# Reshaping a minibinder against a YugN-like protein

The target is a YugN-like family protein from Paenibacillus, possibly a single domain of it.

Target sequence: MIIENSGLNGVQSELGHLDEAADKVGFVRWQWEYYRATYDLKLTDRTSGSEFFVRVNTRAIEGKLENPHTVLNIEAVYIGRSTFPHGLDYESPIPKHILETATQRLGQLKQQLV

Starting sequence of the 76-residue helical minibinder: GNLSPENREILIGFIRMFLIREMGFSEEEAEEKLEDYRGMPTRKFRSIFYQNLDALRRNGLFSDSFLRALRRILDQ

Folding the sequences together gives this model.
């Protein structure tokens, strides 16, 4: 599921600043190349035991991900159900309380970036 | 360090899966990026892989047993 109204799309930040902001909210960055980084946050539905990930995708618009001053642009925000070991399912329904929690956490991330 | 070519290709195969399935790369884009990993010095390759394994363990995207299997390959 795409989260189109997060307020994060198009926000730009230096890598070091975004890492600090994301860490404070509980996001964990991973990357396998120098120009795209993904920030994931796990949310567990305690009712079903299902796990969901809020995924913030970024792209370097200035510099490489080796440098904390590299400027990242936030391109998209997703939420998907974990289908371990098969990755995220973006087509599964998202429980209302999980989506509300995701929205709150994304708002917190946005506040850290202003 | 002396990461065997066979083990390096296994680890590159895992990176390829990530580029395609988790990052949305086309197969063509993924192969282009994988050439950077194939040409990379072993020390730098290991450093990048350890950082990503630590992040994946912390966020819980993969099981601990799966990540430990990858780490064993990387440590050889």
């Amino acid at each position: 599921m795409i989260i189109e109204n997060s307020g994060l799309n198009g926000v730009q930040s230096e890598l070091g600043h975004l890492d600090e902001a994301a860490d404070k909210v509980g996001f964990v960055r991973w990357q396998w190349e120098y120009y795209r980084a993904t920030y994931d946050l796990k949310l567990t539905d305690r009712t079903s035991g299902s796990e969901f990930f809020v995924r913030v995708n970024t792209r370097a618009i200035e510099g490489k991900l080796e440098n904390p001053h590299t400027v990242l642009n936030i391109e998209a925000v997703y939420i998907g159900r974990s289908t371990f070991p098969h990755g995220l399912d973006y087509e599964s329904p998202i429980p209302k309380h999980i989506l509300e929690t995701a929205t709150q956490r994304l708002g917190q991330l946005k506040q850290q970036l202003v | 360090g002396n990461l065997s070519p066979e083990n390096r290709e296994i680890l590159i195969g895992f990176i390829r899966m990530f580029l395609i399935r988790e990052m949305g790369f086309s197969e063509e884009e993924a192969e282009e990026k994988l050439e950077d990993y194939r040409g990379m010095p072993t020390r730098k390759f290991r450093s990048i892989f350890y950082q990503n394994l630590d992040a994946l363990r912390r966020n819980g995207l993969f099981s601990d047993s799966f990540l430990r299997a990858l780490r064993r390959i990387l440590d050889q």

The site lies mostly on the target's strands, which present nonpolar side chains such as V28, W30 and F53 among charged ones such as R29, R36, D40 and R55. Target loops add the stretch Q31, W32, E33 and Y34, along with F84 and P85.

All effects on binding described here, and the structures behind them, come from a predictive model and were not measured in a laboratory. Each step mutates the baseline, meaning the best design so far, and is compared with it. The first baseline is the starting design, which the model cannot place reliably on the target.

## Step 1: F18I+F49L

The pair F18I+F49L leaves the ranking about where it was. Two aromatic rings of the binder, in helices 1 and 3, give way to smaller, branched hydrophobic side chains. The binder's placement is uncertain both before and after, so there are no contacts to interpret. Neither mutation is kept.

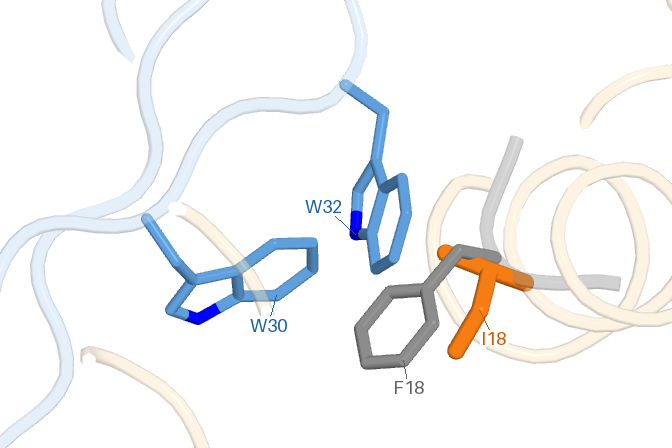
F18I near target W30 and W32, with the old side chain in gray, the new one in orange and target residues in blue. Each close-up shows one of several predicted models, with close polar atoms joined by dashes; the description keeps to bonds found in a majority of the models.

## Step 2: K33R

With K33R, in helix 2, computed binding is essentially unchanged. Arginine preserves the positive charge and spreads it over a broader group. That could suit the acidic target E33, but the modelled side chain only grazes it, and the baseline keeps lysine.

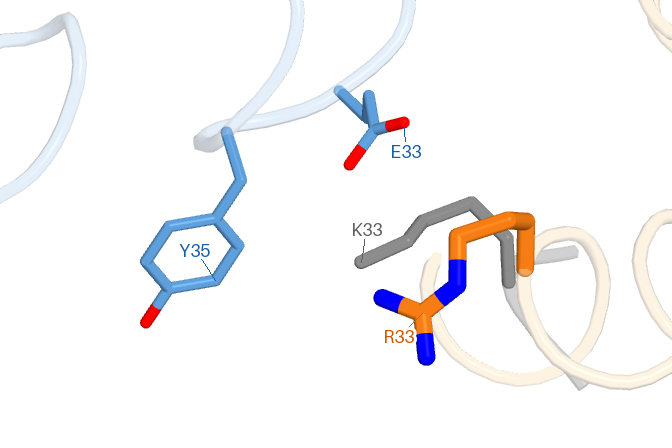
K33R beside target E33 and Y35.

## Step 3: N52L

N52L underperforms the baseline in silico and is dropped. It replaces a polar amide in helix 3 with a side chain of similar size that cannot form hydrogen bonds. Neither design docks in a dependable way, so contacts cannot account for the decline.

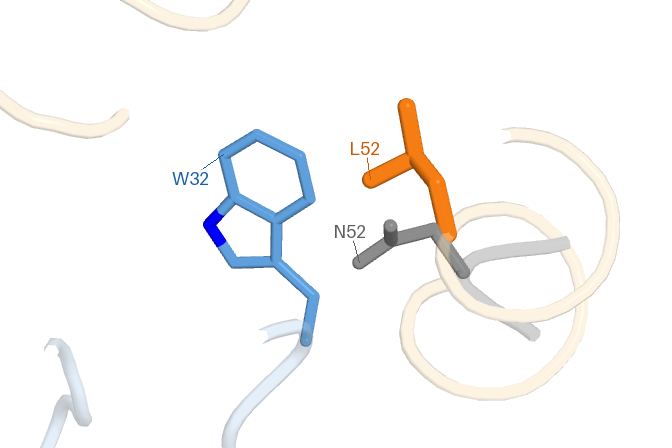
N52L near target W32, with the old binder superimposed on the new pose.

## Step 4: L61F

The predicted effect of L61F is neutral. This binder loop position stays hydrophobic while gaining a larger, flat ring, and the model still finds no convincing arrangement for the complex. Leucine stays.

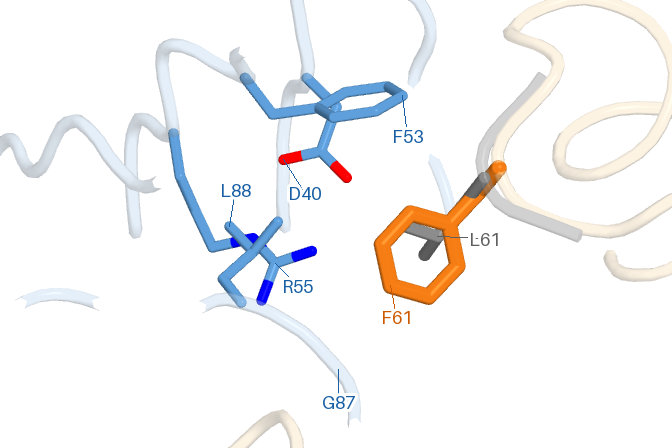
L61F among target D40, F53, R55, G87 and L88.

## Step 5: K44E

K44E ranks about level with the baseline. Reversing a charge in helix 3 could alter attraction to the target, but with both placements unresolved, the result says little about which charge suits this position. The mutation is not retained.

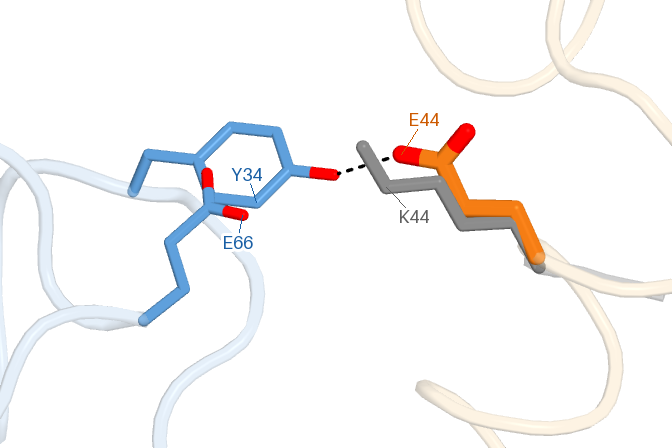
K44E with target Y34 and E66.

## Step 6: N52Y

N52Y is predicted to diminish binding. Tyrosine offers a hydroxyl group, but at the end of a ring far bulkier than asparagine. No trustworthy contacts are available, although the declines with both leucine and tyrosine suggest that binder position 52 prefers a compact polar group. The starting design remains the baseline.

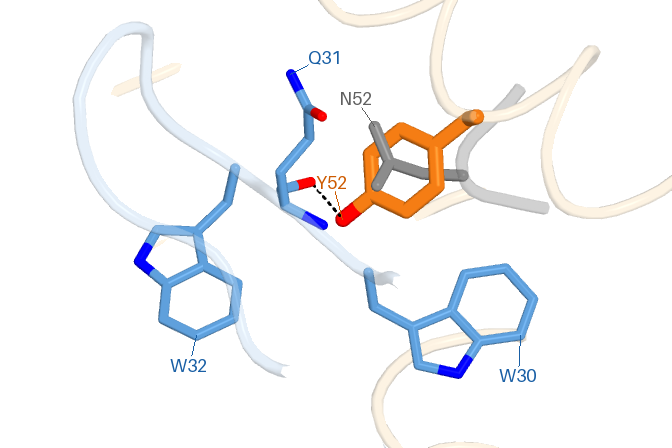
N52Y alongside target W30, Q31 and W32.

## Step 7: F18M

Computed binding goes up sharply with F18M. The binder now takes a defined position, in which M18 of helix 1 rests against target W30 and W32.

Methionine is hydrophobic, unbranched and flexible, and its polarizable sulfur interacts well with aromatic rings. It plausibly adapts to the two tryptophans where a rigid phenylalanine cannot. The branched isoleucine of step 1 brings no such gain, though it is accompanied there by F49L. F18M enters the baseline.

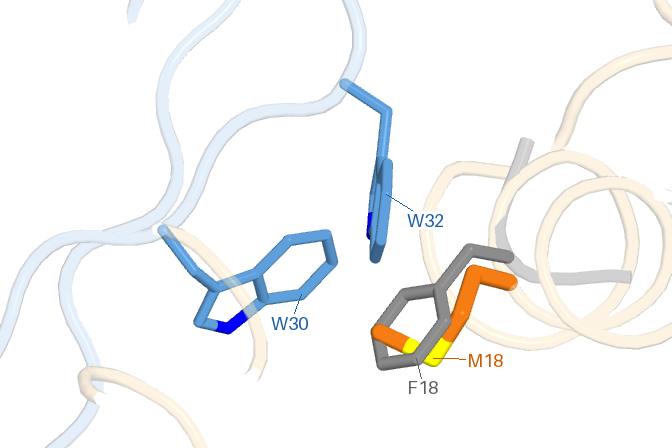
F18M next to target W30 and W32.

## Step 8: F49I

F49I ranks worse than the new baseline. Both side chains reach from helix 3 to target W32, but farther along that helix, binder A55 loses its contact with target W30. The broad phenylalanine ring may hold the helix at an angle that the smaller isoleucine cannot support. F49 is retained.

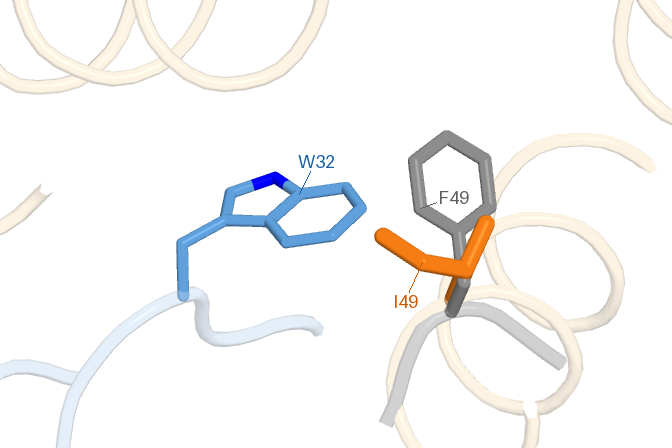
F49I and target W32.

## Step 9: M23L

The predicted effect of M23L is negative. In helix 1, methionine touches target W30, W32 and R36, whereas leucine meets only W30. The two are similar in volume and both hydrophobic, so the likely difference is shape, since a shorter, forked side chain reaches less of this surface. The baseline keeps M23.

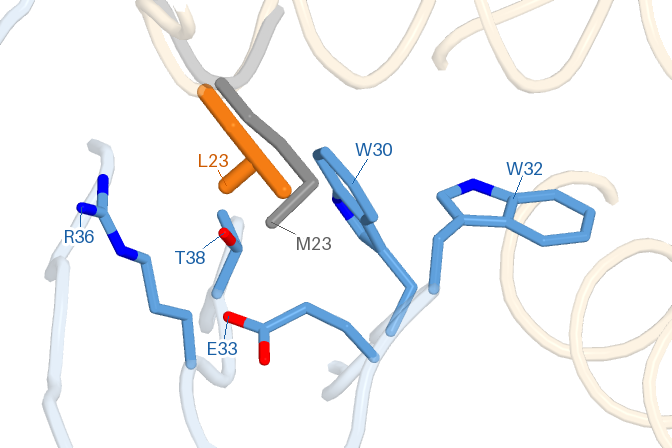
M23L amid target W30, W32, E33, R36 and T38.

## Step 10: A55V

With A55V, computed binding goes down. Valine still lies against target W30, but other residues of helix 3 lose their partners. Binder K44 no longer hydrogen-bonds to target Y34, binder N52 loses its hydrogen bond to the backbone of target Q31, and binder L56 parts from target W30. The two added methyl groups probably wedge the helix away from the surface. Alanine stays.

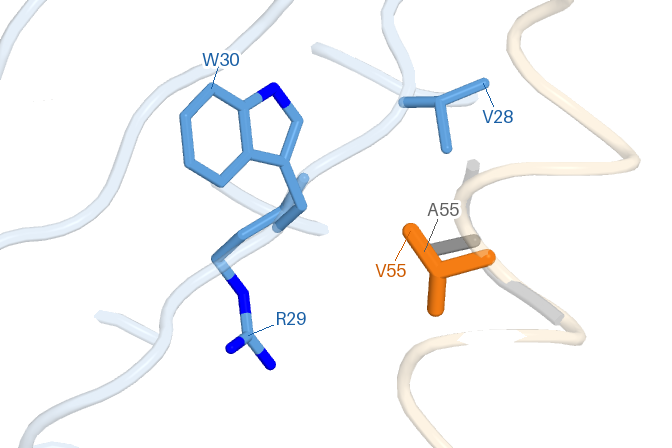
A55V near target V28, R29 and W30.

## Step 11: S63P

S63P outperforms the baseline in silico. This binder loop residue contacts target F84 both before and after, so no new partner explains the gain. Proline restricts the backbone and offers a nonpolar ring in place of a hydroxyl, which may steady the loop and make a better match for the aromatic side chain. The baseline now carries F18M+S63P.

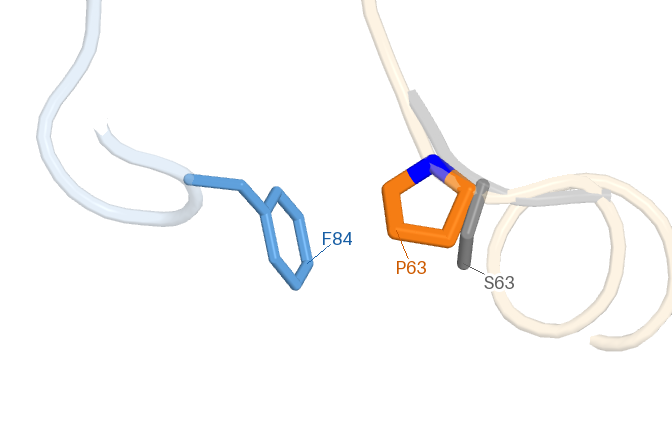
S63P beside target F84.

## Step 12: N52I+F66L

N52I+F66L ranks far worse and is discarded. In the baseline, binder N52 hydrogen-bonds to the backbone of target Q31 and leans on target W32, while F66 in helix 4 meets target F84. After the mutations, the model can no longer position the binder with any certainty.

Isoleucine cannot supply the side-chain hydrogen bond, and leucine gives up a pairing of aromatic rings. The damage cannot be divided between them, although steps 3 and 6 show that replacing N52 can be costly by itself.

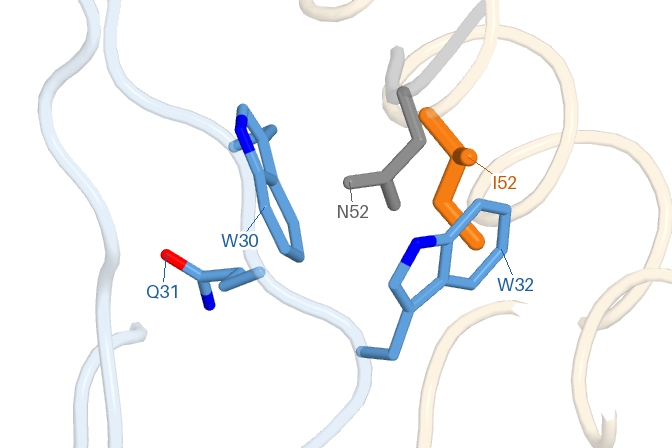
N52I with target W30, Q31 and W32, the variant being superimposed on the earlier design's pose.

## Step 13: K33V+Q51W

Together, K33V+Q51W are predicted to boost binding. In helix 2, valine maintains the contact that lysine makes with target E33, despite having no charge. In helix 3, a glutamine with no persistent partner becomes a tryptophan that spreads across target R29, W30 and Q31. Meanwhile, binder M23 loses touch with target W32.

The surface covered by the large indole ring is an appealing explanation, but the mutations arrive together and neither can be credited alone. Both join the baseline.

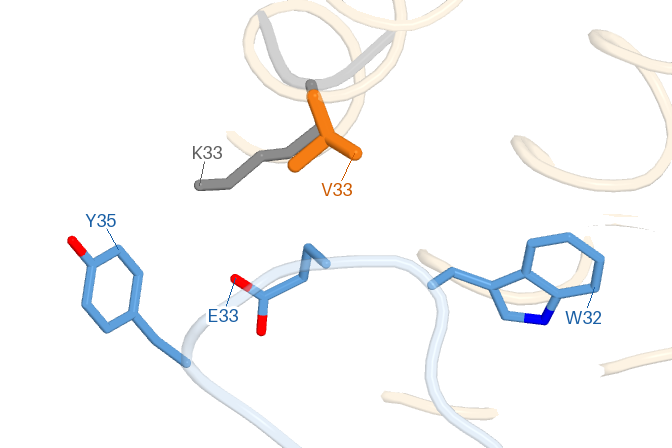
K33V near target W32, E33 and Y35.

## Step 14: F25M

F25M makes no appreciable difference to computed binding. From the binder loop after helix 1, either side chain lies against target E33 and R36. The nonpolar portions of these charged residues appear to accept a flexible chain as readily as a ring. With no gain, F25 remains.

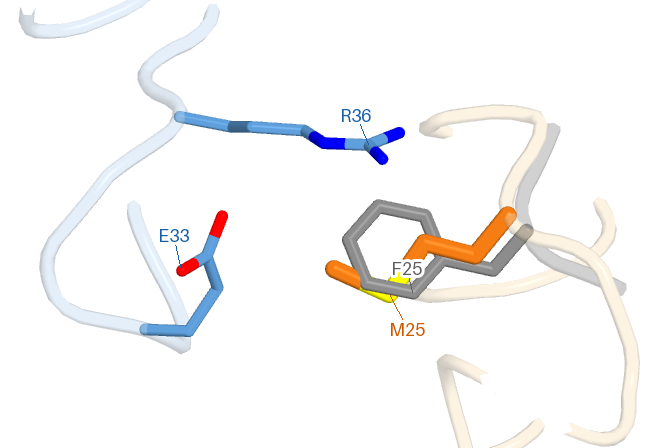
F25M beside target E33 and R36.

## Step 15: A55V

Applied to the current baseline, A55V underperforms in silico. Its own contact with target W30 persists, but the hydrogen bond from binder K44 to target Y34 disappears again, and binder W51 separates from target R29 and W30. A penalty in two backgrounds strengthens the inference that helix 3 sits too close to the target here to accommodate valine. A55 is kept.

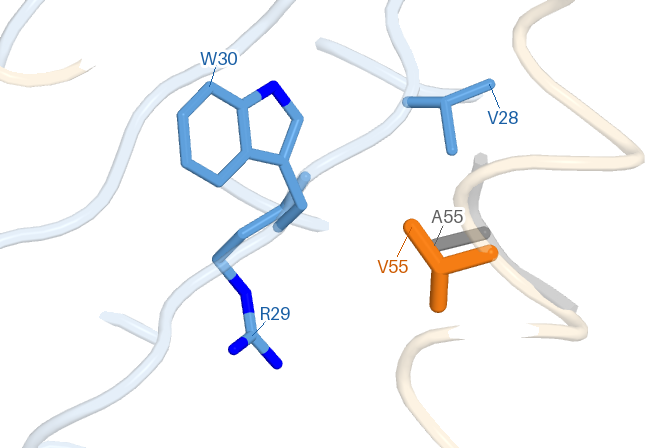
A55V shown with target V28, R29 and W30.

## Step 16: R21K

The ranking holds steady with R21K. Arginine in helix 1 donates a hydrogen bond to the backbone of target P85 and rests on target H86, while the shorter lysine makes no lasting contact. These interactions apparently add little, perhaps because water competes for the hydrogen bond. The baseline is unchanged.

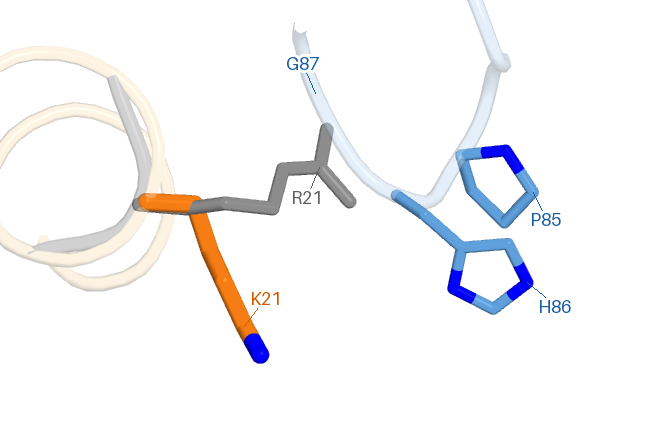
R21K near target P85, H86 and G87.

## Step 17: V33I

V33I performs on a par with the baseline in silico. Isoleucine adds one carbon in helix 2 and touches the same target residue, E33. The extra bulk seems to be tolerated without finding anything further to cover, so valine stays.

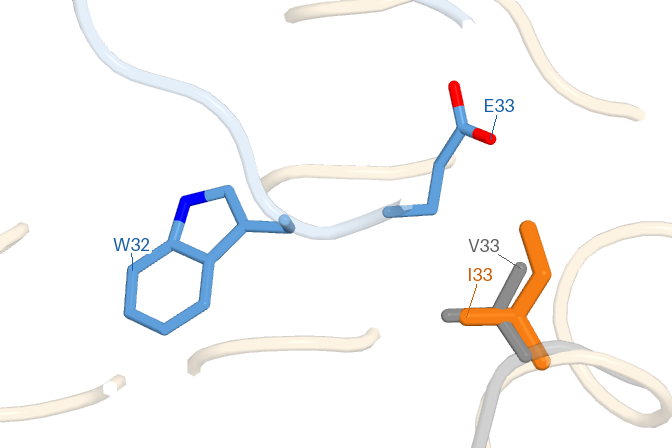
V33I alongside target W32 and E33.

## Step 18: F25M+W51D

For F25M+W51D, the predicted effect is negative. Binder M25 preserves the loop's contacts with target E33 and R36, but D51 keeps none of the tryptophan's packing against target R29, W30 and Q31.

Because F25M alone is neutral on this baseline in step 14, W51D is the probable cause. Aspartate is short and costly to remove from water, and it forms no steady salt bridge with target R29. Neither mutation is adopted.

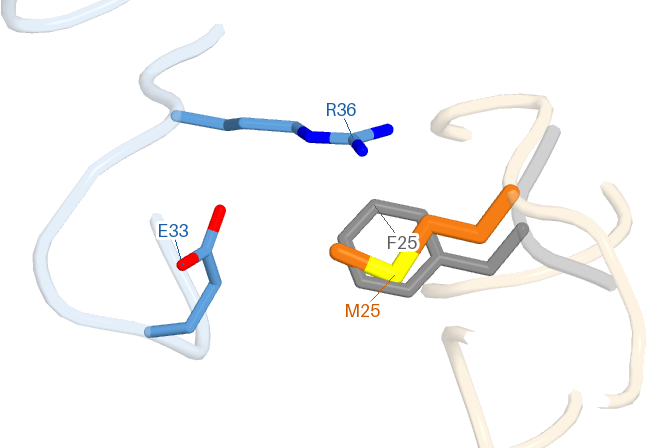
F25M shown with target E33 and R36.

## The resulting design

The best design of the series carries F18M+K33V+Q51W+S63P. It ranks far better than the start, and its interface is predicted with confidence.

Final sequence: GNLSPENREILIGFIRMMLIREMGFSEEEAEEVLEDYRGMPTRKFRSIFYWNLDALRRNGLFPDSFLRALRRILDQ

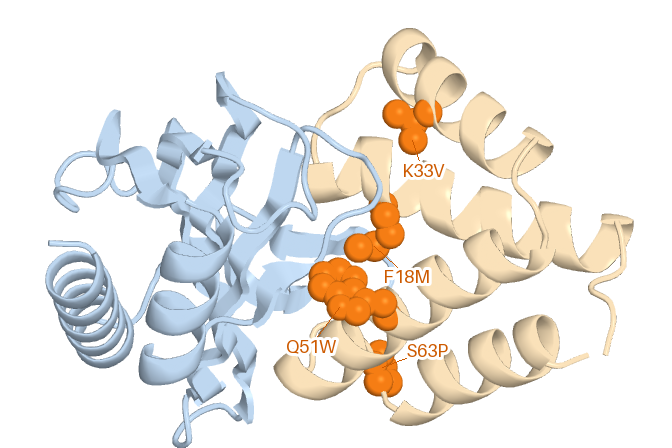
The whole final complex, with the target in pale blue, the binder in pale orange and side chains that differ from the start as orange spheres.

## What this target wants from a binder

The predictions favor a closely fitted hydrophobic surface around target W30 and W32. From binder helix 1, long, flexible side chains do best: methionine at 18 gives the one large gain, and methionine at 23 outranks leucine. Binder F14, I15 and Y37 also meet target W32, and binder E22 forms a salt bridge with target R55, though no step tests these four.

Along helix 3, the model prefers an aromatic ring at 49, a broad tryptophan at 51, a small alanine at 55 and, at 52, an asparagine that can hydrogen-bond to the backbone of target Q31. A second patch forms where binder F62, P63 and F66 gather on target F84, with proline favored over serine at 63. Binder positions 21, 25 and 33 tolerate the conservative exchanges tried.

The changes to avoid, according to the predictions, are shortening the reach of binder position 23, trading the ring at 49 for isoleucine, placing aspartate at 51, putting a hydrophobic or aromatic residue at 52 and adding bulk at 55. At 49 and 55, a replacement can keep its own contact while other residues of the helix lose theirs, so each side chain is best judged by the fit of the whole interface.